A tyrosine on a helix, surrounded by valine, leucine and lysine side chains, marked this site on a putative addiction module toxin from Protochlamydia. The binder was a nanobody, numbered here sequentially along its chain. Nothing was made or assayed, so all structures and effects on binding are predictions.

Target sequence, possibly one domain of the protein: MKRYKLKFDCDLKKILSKIPKYDGVLLRKRMTLLEEDPRPNGALKLKGQDNSYRIRCGKYRIIYEIKDNELIVLIIDVDSRKDVYKGL

Starting nanobody: QVQLVESGGGLVQPGGSLRLSCAASGSGFSKYGMGWYRQAPGEQRESVASMVDPREIYYADSVKGRFTISRDNAKNTVALQMNSLKPEDTAVYYCHAIRLTPRSADDYWGQGTQVTVSS

The two are predicted to dock like this:
């Protein structure tokens, strides 16, 4: 498999500072693994013309873009799942 | 697939102790990061204690020094020893297992066990 390079279009340090330490460790490990496989099981492609995806890690979602020609995974945002019972 | 079953919850007076246990079924237990989370009514589920491996143990600030996480890979169990319990520890406590590979992020939750700390 081709190896991608992880880059950030967000302030990851600020995002992780608001998250419990264990959750931040899991998020960082999940992001790093995207370098090896940017389209893991459970990755959902988002609507739009950009090549953006969303994956789960615990109670969080990671939103990212895959730039296949450049072999870049660009992390756009991390948010928490507020509604665990149903979607809006 | 892994299934998780919590036990050991109940009603206890402030200052008391409880020991929660989580039994895991399925193969590969030693490869999972294990954690305990809790949720009080109207609040978000929060991480309480977690263990990725023996050197990566994390606690919420609110429970440090009072709670201890441990695991027994031979018995496929993870436990949470809760000492010096306070009313603010009242919540449903959930066991969580997660395995991260390049291909997948498999995570599983137990059904939860109620802990009530009340005078």
């Amino acid at each position: 498999m081709k190896r991608y390079k992880l880059k950030f279009d967000c302030d990851l340090k600020k995002i992780l500072s608001k998250i419990p330490k264990y959750d931040g460790v899991l998020l960082r490990k999940r992001m790093t693994l995207l370098e090896e496989d940017p389209r893991p099981n459970g990755a959902l492609k988002l609507k739009g013309q950009d090549n953006s995806y969303r994956i789960r890690c615990g109670k969080y979602r990671i939103i990212y873009e895959i730039k296949d020609n450049e072999l870049i995974v660009l992390i756009i945002d991390v948010d928490s799942r507020k509604d665990v019972y149903k979607g809006l | 697939q892994v299934q998780l079953v919590e036990s050991g919850g109940g009603l206890v007076q402030p200052g008391g102790s409880l020991r929660l246990s989580c039994a895991a079924s399925g193969s590969g237990f030693s490869k999972y990061g294990m954690g305990w989370y809790r949720q009080a009514p109207g609040e978000q589920r929060e991480s309480v204690a977690s263990m990725v491996d023996p050197r990566e143990i994390y606690y919420a600030d609110s429970v440090k020094g009072r709670f201890t996480i441990s695991r027994d890979n031979a018995k496929n169990t993870v436990a949470l020893q809760m000492n010096s319990l306070k009313p603010e520890d009242t919540a449903v406590y959930y066991c969580h297992a997660i395995r991260l590979t390049p291909r997948s992020a498999d995570d599983y939750w137990g059904q939860g066990t109620q802990v009530t700390v009340s005078s």

Initially, the binder's CDR2 lay against the target's Lys21, Tyr22 and Val25. CDR3 ran along Leu26, Lys29, Arg30, Leu33 and Glu36 to a loop bearing Asp37 and Asn41, while the framework hydrogen-bonded to Asp23 and Lys59. Each variant was built on the parent, meaning the best design so far, and compared with it. Substitutions below are always in the binder, and their contact partners are in the target.

The first variant changed tyrosine 58 to arginine in CDR2 and proline 102 to lysine in CDR3. The tyrosine had rested on Lys21, Tyr22 and Val25, the proline on Leu33 and Glu36. Predicted affinity fell, and the pair was dropped. No reliable pose emerged, though added positive charge may suit this lysine-rich surface poorly.

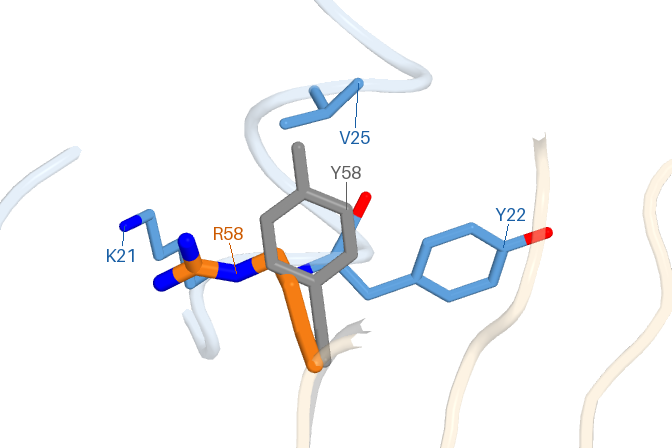
Tyrosine 58 to arginine, overlaid on the parent's pose, with the old side chain gray, the new one orange and target Lys21, Tyr22 and Val25 blue. Dashes in these pictures mark polar contacts in a single prediction; only those that persist from model to model count as bonds in the text.

Next came glycine 33 to tryptophan in CDR1 and aspartate 53 to asparagine in CDR2. The glycine had only grazed Tyr22, and the aspartate had no lasting partner. The predicted gain was large, making this the parent. Trp33 covered Tyr22, Val25, Leu26 and Lys29, while Asn53 stayed free. Pro102 gained a backbone hydrogen bond to Arg30, and Val52 left Tyr22. Covering exposed nonpolar surface with a ring was the likely benefit, although the substitutions were not separated.

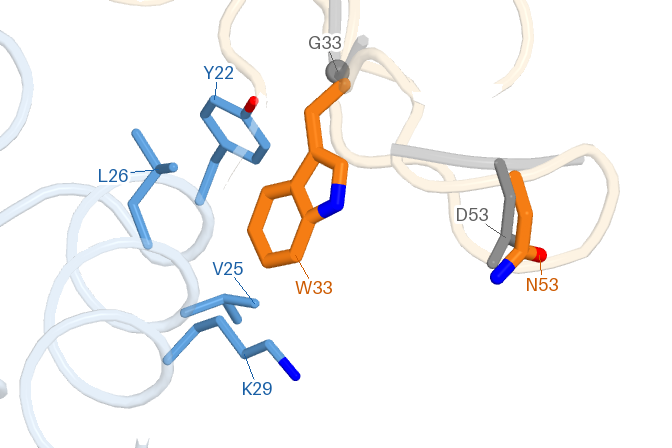
Glycine 33 to tryptophan and aspartate 53 to asparagine, with target Tyr22, Val25, Leu26 and Lys29.

Tyrosine 58 to glutamine was paired with aspartate 107 to glutamate in CDR3. The tyrosine had covered Lys21, Tyr22 and Val25, whereas the aspartate just brushed the target's Gly58. The pair was computed to be strongly unfavorable and was discarded. Glu107 remained marginal, and Gln58 hardly reached Lys21 and Tyr22, suggesting that a flexible amide could not replace the broad ring.

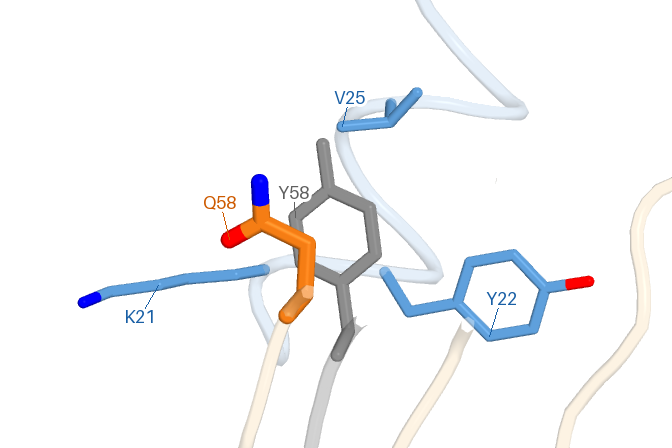
Tyrosine 58 to glutamine, with target Lys21, Tyr22 and Val25.

Serine 50 to isoleucine in CDR2 and threonine 101 to aspartate in CDR3 altered a contact with Tyr22 and a backbone hydrogen bond to Arg30, respectively. Predicted affinity fell sharply, so the parent stood. Both interactions survived, and Ala105 gained contacts, but Trp33 lost Val25, Tyr58 lost Lys21 and Pro102 lost its bond to Arg30. The bulkier isoleucine may have disturbed the neighboring rings.

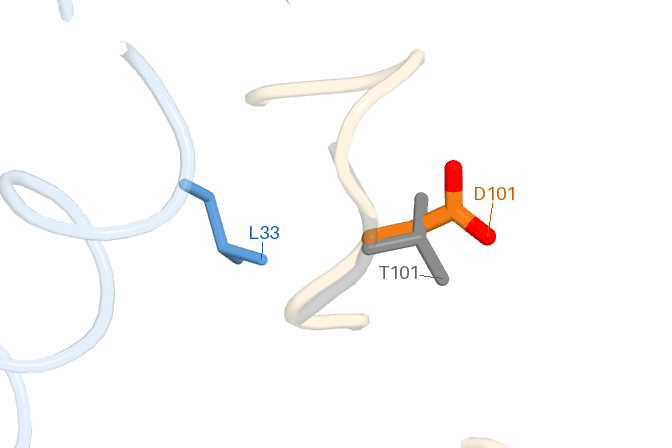
Threonine 101 to aspartate, with target Leu33.

Another variant combined isoleucine 98 to leucine in CDR3 with aspartate 107 to tyrosine. The isoleucine had lain against Leu26, and the aspartate had skimmed Gly58. By the model, it was far less likely to bind, and neither was kept. The binder could not be placed with confidence, leaving no contacts to explain why.

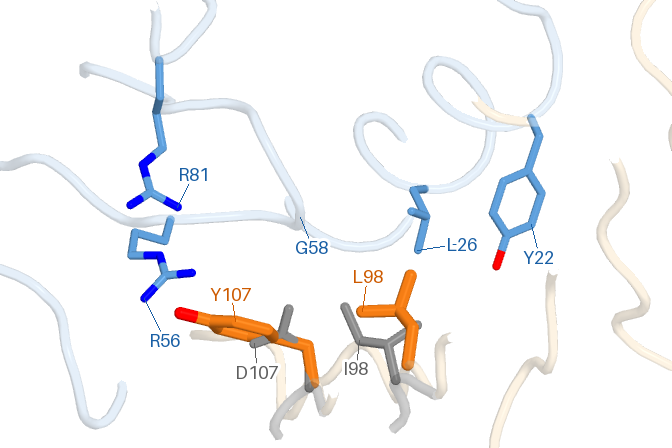
Isoleucine 98 to leucine and aspartate 107 to tyrosine, overlaid on the parent's pose, with target Tyr22, Leu26, Arg56, Gly58 and Arg81.

Arginine 103 to leucine and serine 104 to glutamine changed CDR3 neighbors that made backbone hydrogen bonds to Asn41 and Arg30, respectively. The result was a predicted loss, and the parent stayed. Both bonds persisted, Ile98 and Ala105 gained contacts, and Pro102 lost its bond to Arg30. The contacts gave no clear cause, though leucine may fit poorly beside this polar loop.

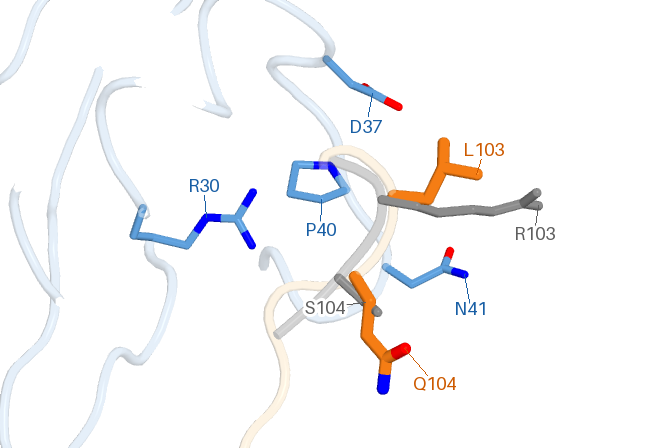
Arginine 103 to leucine and serine 104 to glutamine, with target Arg30, Asp37, Pro40 and Asn41.

Threonine 101 to aspartate was then combined with proline 102 to glutamate. Both old residues had backbone bonds to Arg30, and the proline also met Leu33 and Glu36. The pair was predicted to destabilize the complex greatly and was set aside. The pose was uncertain, but two new acids near Glu36 and Asp37 could have been repelled.

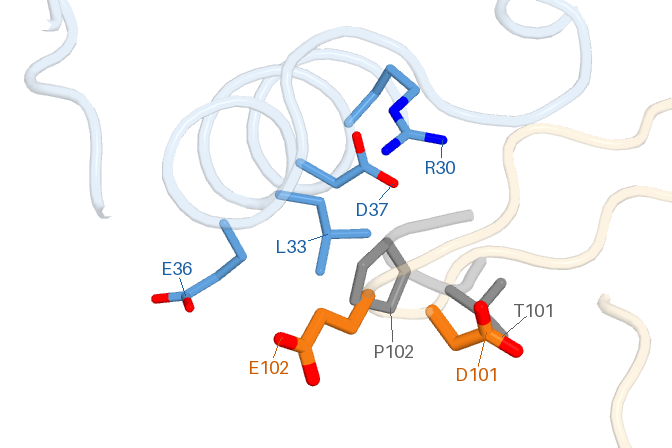
Threonine 101 to aspartate and proline 102 to glutamate, with target Arg30, Leu33, Glu36 and Asp37.

Isoleucine 98 to leucine returned with serine 104 to threonine, at positions touching Leu26 and bonding to Arg30, respectively. Predicted affinity dropped steeply, leaving the parent in place. No dependable structure resulted. Both substitutions alter side-chain branching next to the backbone, which may matter in a closely fitted loop.

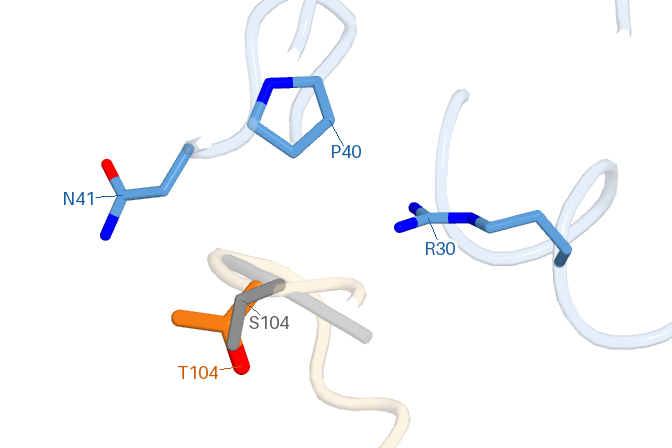
Serine 104 to threonine, with target Arg30, Pro40 and Asn41.

Asparagine 53 to serine accompanied leucine 100 to glutamine in CDR3. The asparagine had no regular partner, while the leucine lay across Leu26, Lys29 and Arg30. Predicted affinity rose, and both were carried forward. Ser53 stayed free, but Gln100 kept contact with Lys29 and Arg30 and hydrogen-bonded to Arg30 and the Leu26 backbone. Asp107 gained a bond to the Gly58 backbone, while Pro102 lost its bond to Arg30. Glutamine plausibly helped by offering both a packing surface and a polar tip.

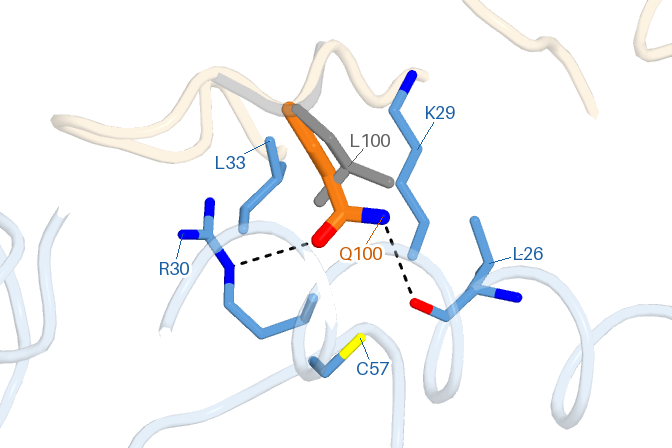
Leucine 100 to glutamine, with target Leu26, Lys29, Arg30, Leu33 and Cys57.

Tryptophan 33 to phenylalanine was tried with arginine 103 to leucine. The tryptophan had spanned Tyr22, Val25, Leu26 and Lys29, and the arginine had shared a backbone bond with Asn41. A large predicted loss ruled out the pair. The model settled on no convincing pose, although Leu103 had now appeared in two unfavorable variants.

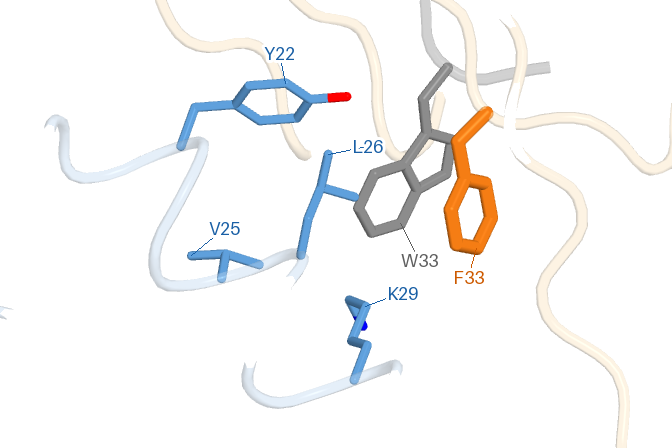
Tryptophan 33 to phenylalanine, with target Tyr22, Val25, Leu26 and Lys29.

Tryptophan 33 to phenylalanine, at the same four-residue patch, was also paired with alanine 105 to threonine in CDR3, where the alanine had scarcely reached Arg30. This was computed to be favorable and became the parent. Phe33 retained all but Val25, and Thr105 hydrogen-bonded to Arg30. Gln100 shifted from Arg30 toward Leu26, and framework Tyr37 lost its bond to Asp23. The new hydroxyl may have supplied the gain. The smaller ring was evidently acceptable here, casting suspicion on Leu103 in the preceding variant.

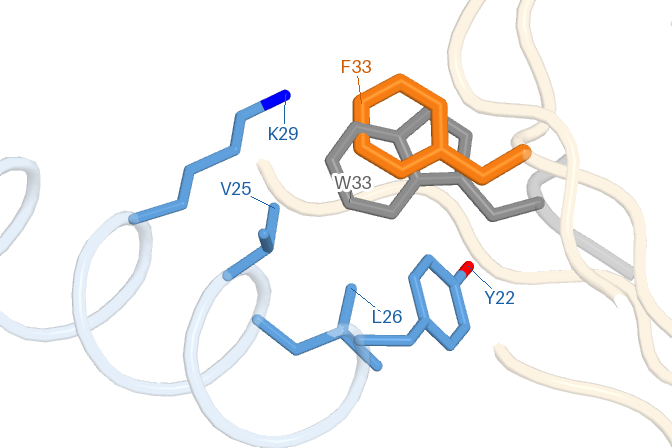
Tryptophan 33 to phenylalanine, with target Tyr22, Val25, Leu26 and Lys29.

Threonine 101 to glutamate came with arginine 103 to tryptophan. The threonine's backbone had bonded to Arg30. In this parent, the arginine formed a salt bridge with Asp37, bonded to the Arg39 and Asn41 backbones, and leaned on Asn41. Binding became far less likely, by the model, and both were rejected. No trustworthy pose was found; an acid at 101 or a bulky ring in that polar network could have been responsible.

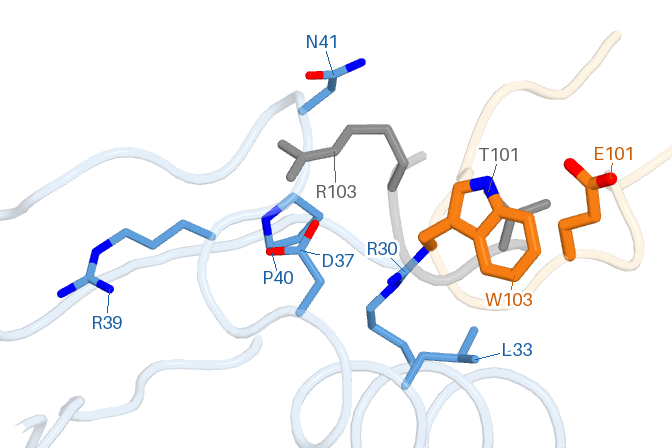
Threonine 101 to glutamate and arginine 103 to tryptophan, overlaid on the parent's pose, with target Arg30, Leu33, Asp37, Arg39 and Asn41.

Proline 102 to methionine and serine 104 to glutamate replaced residues that touched Leu33 and Glu36 and bonded to Arg30, respectively. The computed effect was strongly unfavorable, and the parent remained. Met102 exchanged Leu33 for Asp37, while Glu104 kept the backbone bond and added one to Asn41. Phe33 lost Lys29, Arg103 no longer leaned on Asn41, and framework Gln44 lost a bond to Lys59. Removing proline's rigid ring may have loosened the fit.

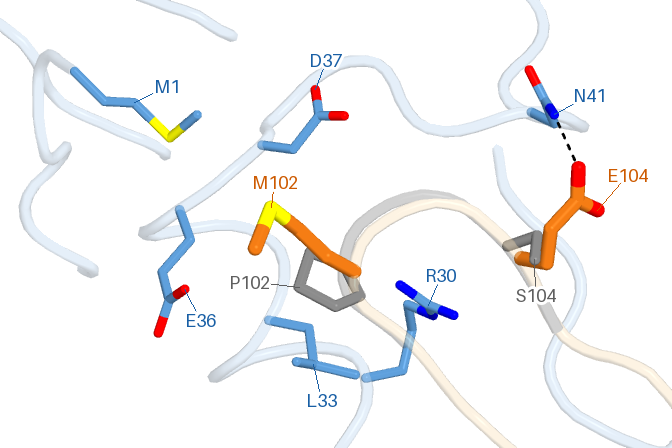
Proline 102 to methionine and serine 104 to glutamate, with target Arg30, Leu33, Glu36, Asp37 and Asn41.

Isoleucine 98 to leucine and proline 102 to tyrosine probed the contacts with Leu26 and with Leu33 and Glu36. They were predicted to destabilize the complex markedly, and neither was adopted. Leu98 still met Leu26. Tyr102 touched Glu36 and made a backbone bond to Arg30 but missed Leu33, and Gln44 lost Lys59. Proline's compact shape may matter, although Leu98 had also accompanied earlier predicted losses.

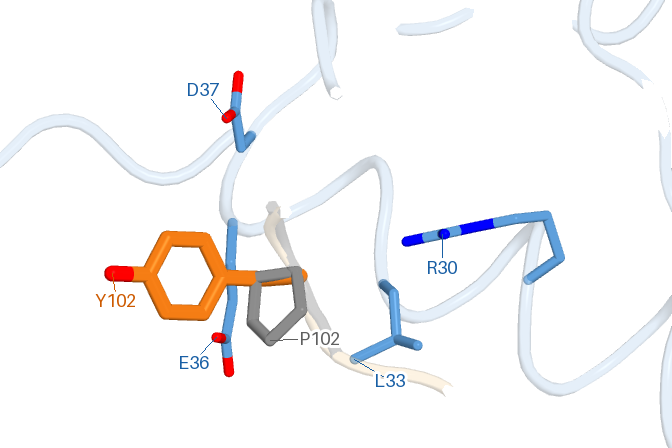
Proline 102 to tyrosine, with target Arg30, Leu33, Glu36 and Asp37.

Arginine 103 to glutamine was combined with serine 104 to glutamine. The arginine had engaged Asp37, Arg39 and Asn41, and the serine's backbone had bonded to Arg30. Predicted affinity was essentially unchanged, and the parent was retained. Gln103 kept only the backbone bond to Asn41, while Gln104 held Arg30 and added packing and a hydrogen bond with Asn41. These additions may have offset the missing salt bridge.

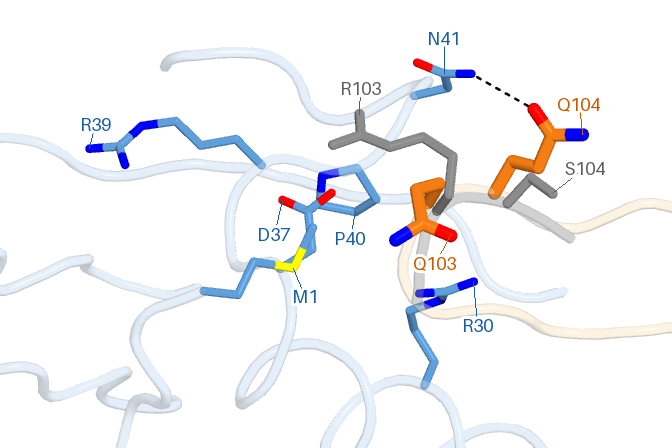
Arginine 103 to glutamine and serine 104 to glutamine, with target Arg30, Asp37, Arg39, Pro40 and Asn41.

Isoleucine 98 to phenylalanine and arginine 103 to isoleucine changed the residue against Leu26 and the one engaging Asp37, Arg39 and Asn41. The predicted loss was large, so both were abandoned. The binder's placement was unresolved; crowding at 98 and lost polarity at 103 were both possible causes.

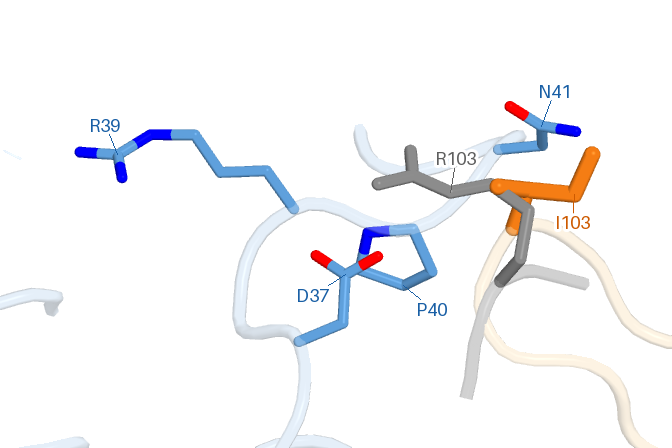
Arginine 103 to isoleucine, overlaid on the parent's pose, with target Asp37, Arg39, Pro40 and Asn41.

Tyrosine 58 to phenylalanine went with proline 102 to methionine. The tyrosine had rested on Lys21, Tyr22 and Val25, the proline on Leu33 and Glu36. Predicted affinity fell, and the parent was kept. Phe58 preserved all three contacts, whereas Met102 again traded Leu33 for Asp37 and Arg103 stopped leaning on Asn41. That pattern pointed toward the methionine without clearing the phenylalanine.

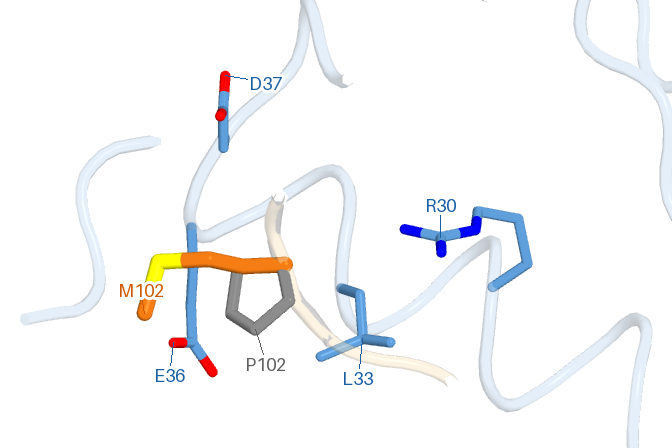
Proline 102 to methionine, with target Arg30, Leu33, Glu36 and Asp37.

Serine 50 to isoleucine was paired with tyrosine 58 to threonine. Both old residues had touched Tyr22, and the tyrosine also Lys21 and Val25. The pair was computed to be highly unfavorable and was not retained. Ile50 reached Tyr22 and Leu26, but Thr58 held only Lys21. Val52 moved from Tyr22 to Lys29, Gln100 lost Leu26 and Gln44 lost Lys59. New contacts, including a salt bridge from Glu56 to Lys29, apparently could not make up for the missing ring and rearranged packing.

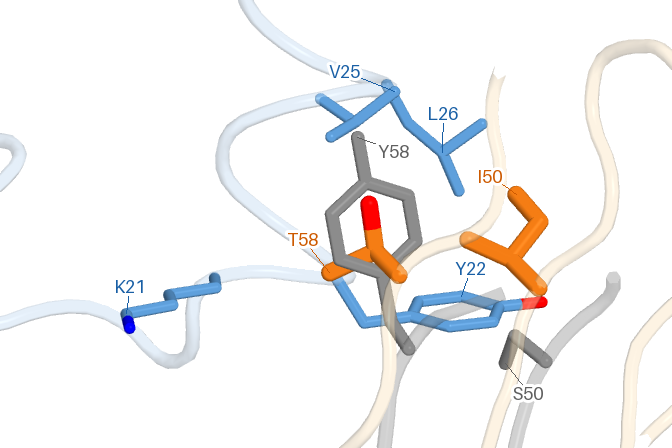
Serine 50 to isoleucine and tyrosine 58 to threonine, with target Lys21, Tyr22, Val25 and Leu26.

The best design overall differed from the start by glycine 33 to phenylalanine, aspartate 53 to serine, leucine 100 to glutamine and alanine 105 to threonine. Its interface was modelled with confidence, and it was predicted to bind far better than the start.

Final nanobody: QVQLVESGGGLVQPGGSLRLSCAASGSGFSKYFMGWYRQAPGEQRESVASMVSPREIYYADSVKGRFTISRDNAKNTVALQMNSLKPEDTAVYYCHAIRQTPRSTDDYWGQGTQVTVSS

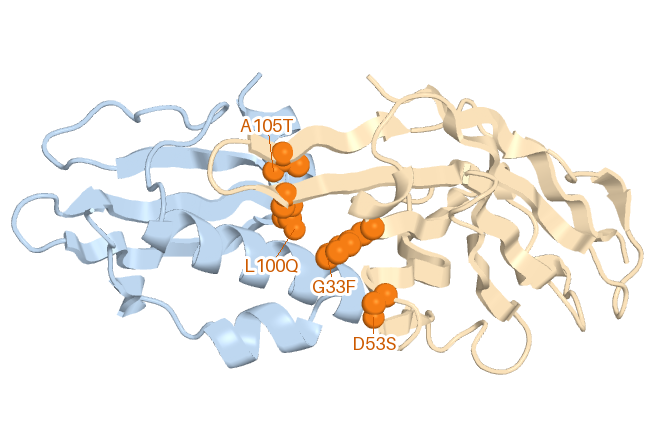
The final complex, with the target pale blue, the binder pale orange and side chains differing from the start as orange spheres.

Because substitutions came in pairs, the lessons for single positions remained inferences. Around the target's Tyr22, the predictions favored aromatic rings at binder positions 33 and 58, with a small serine at 50 and isoleucine at 98 against Leu26. Farther along the helix, they favored hydrogen bonding: Gln100 to the Leu26 backbone, and Thr105 and the backbones of 101 and 104 to Arg30. Compact Pro102 suited Leu33 and Glu36. At the loop from Asp37 to Asn41, position 103 did best with a long polar side chain, either arginine or a glutamine accompanied by Gln104. Framework Gln44 and Arg45 added bonds to Lys59.

The predictions argued against replacing Ile98 or Pro102, removing the ring at 58, and placing isoleucine at 50, an acid at 101 or a hydrophobic side chain at 103.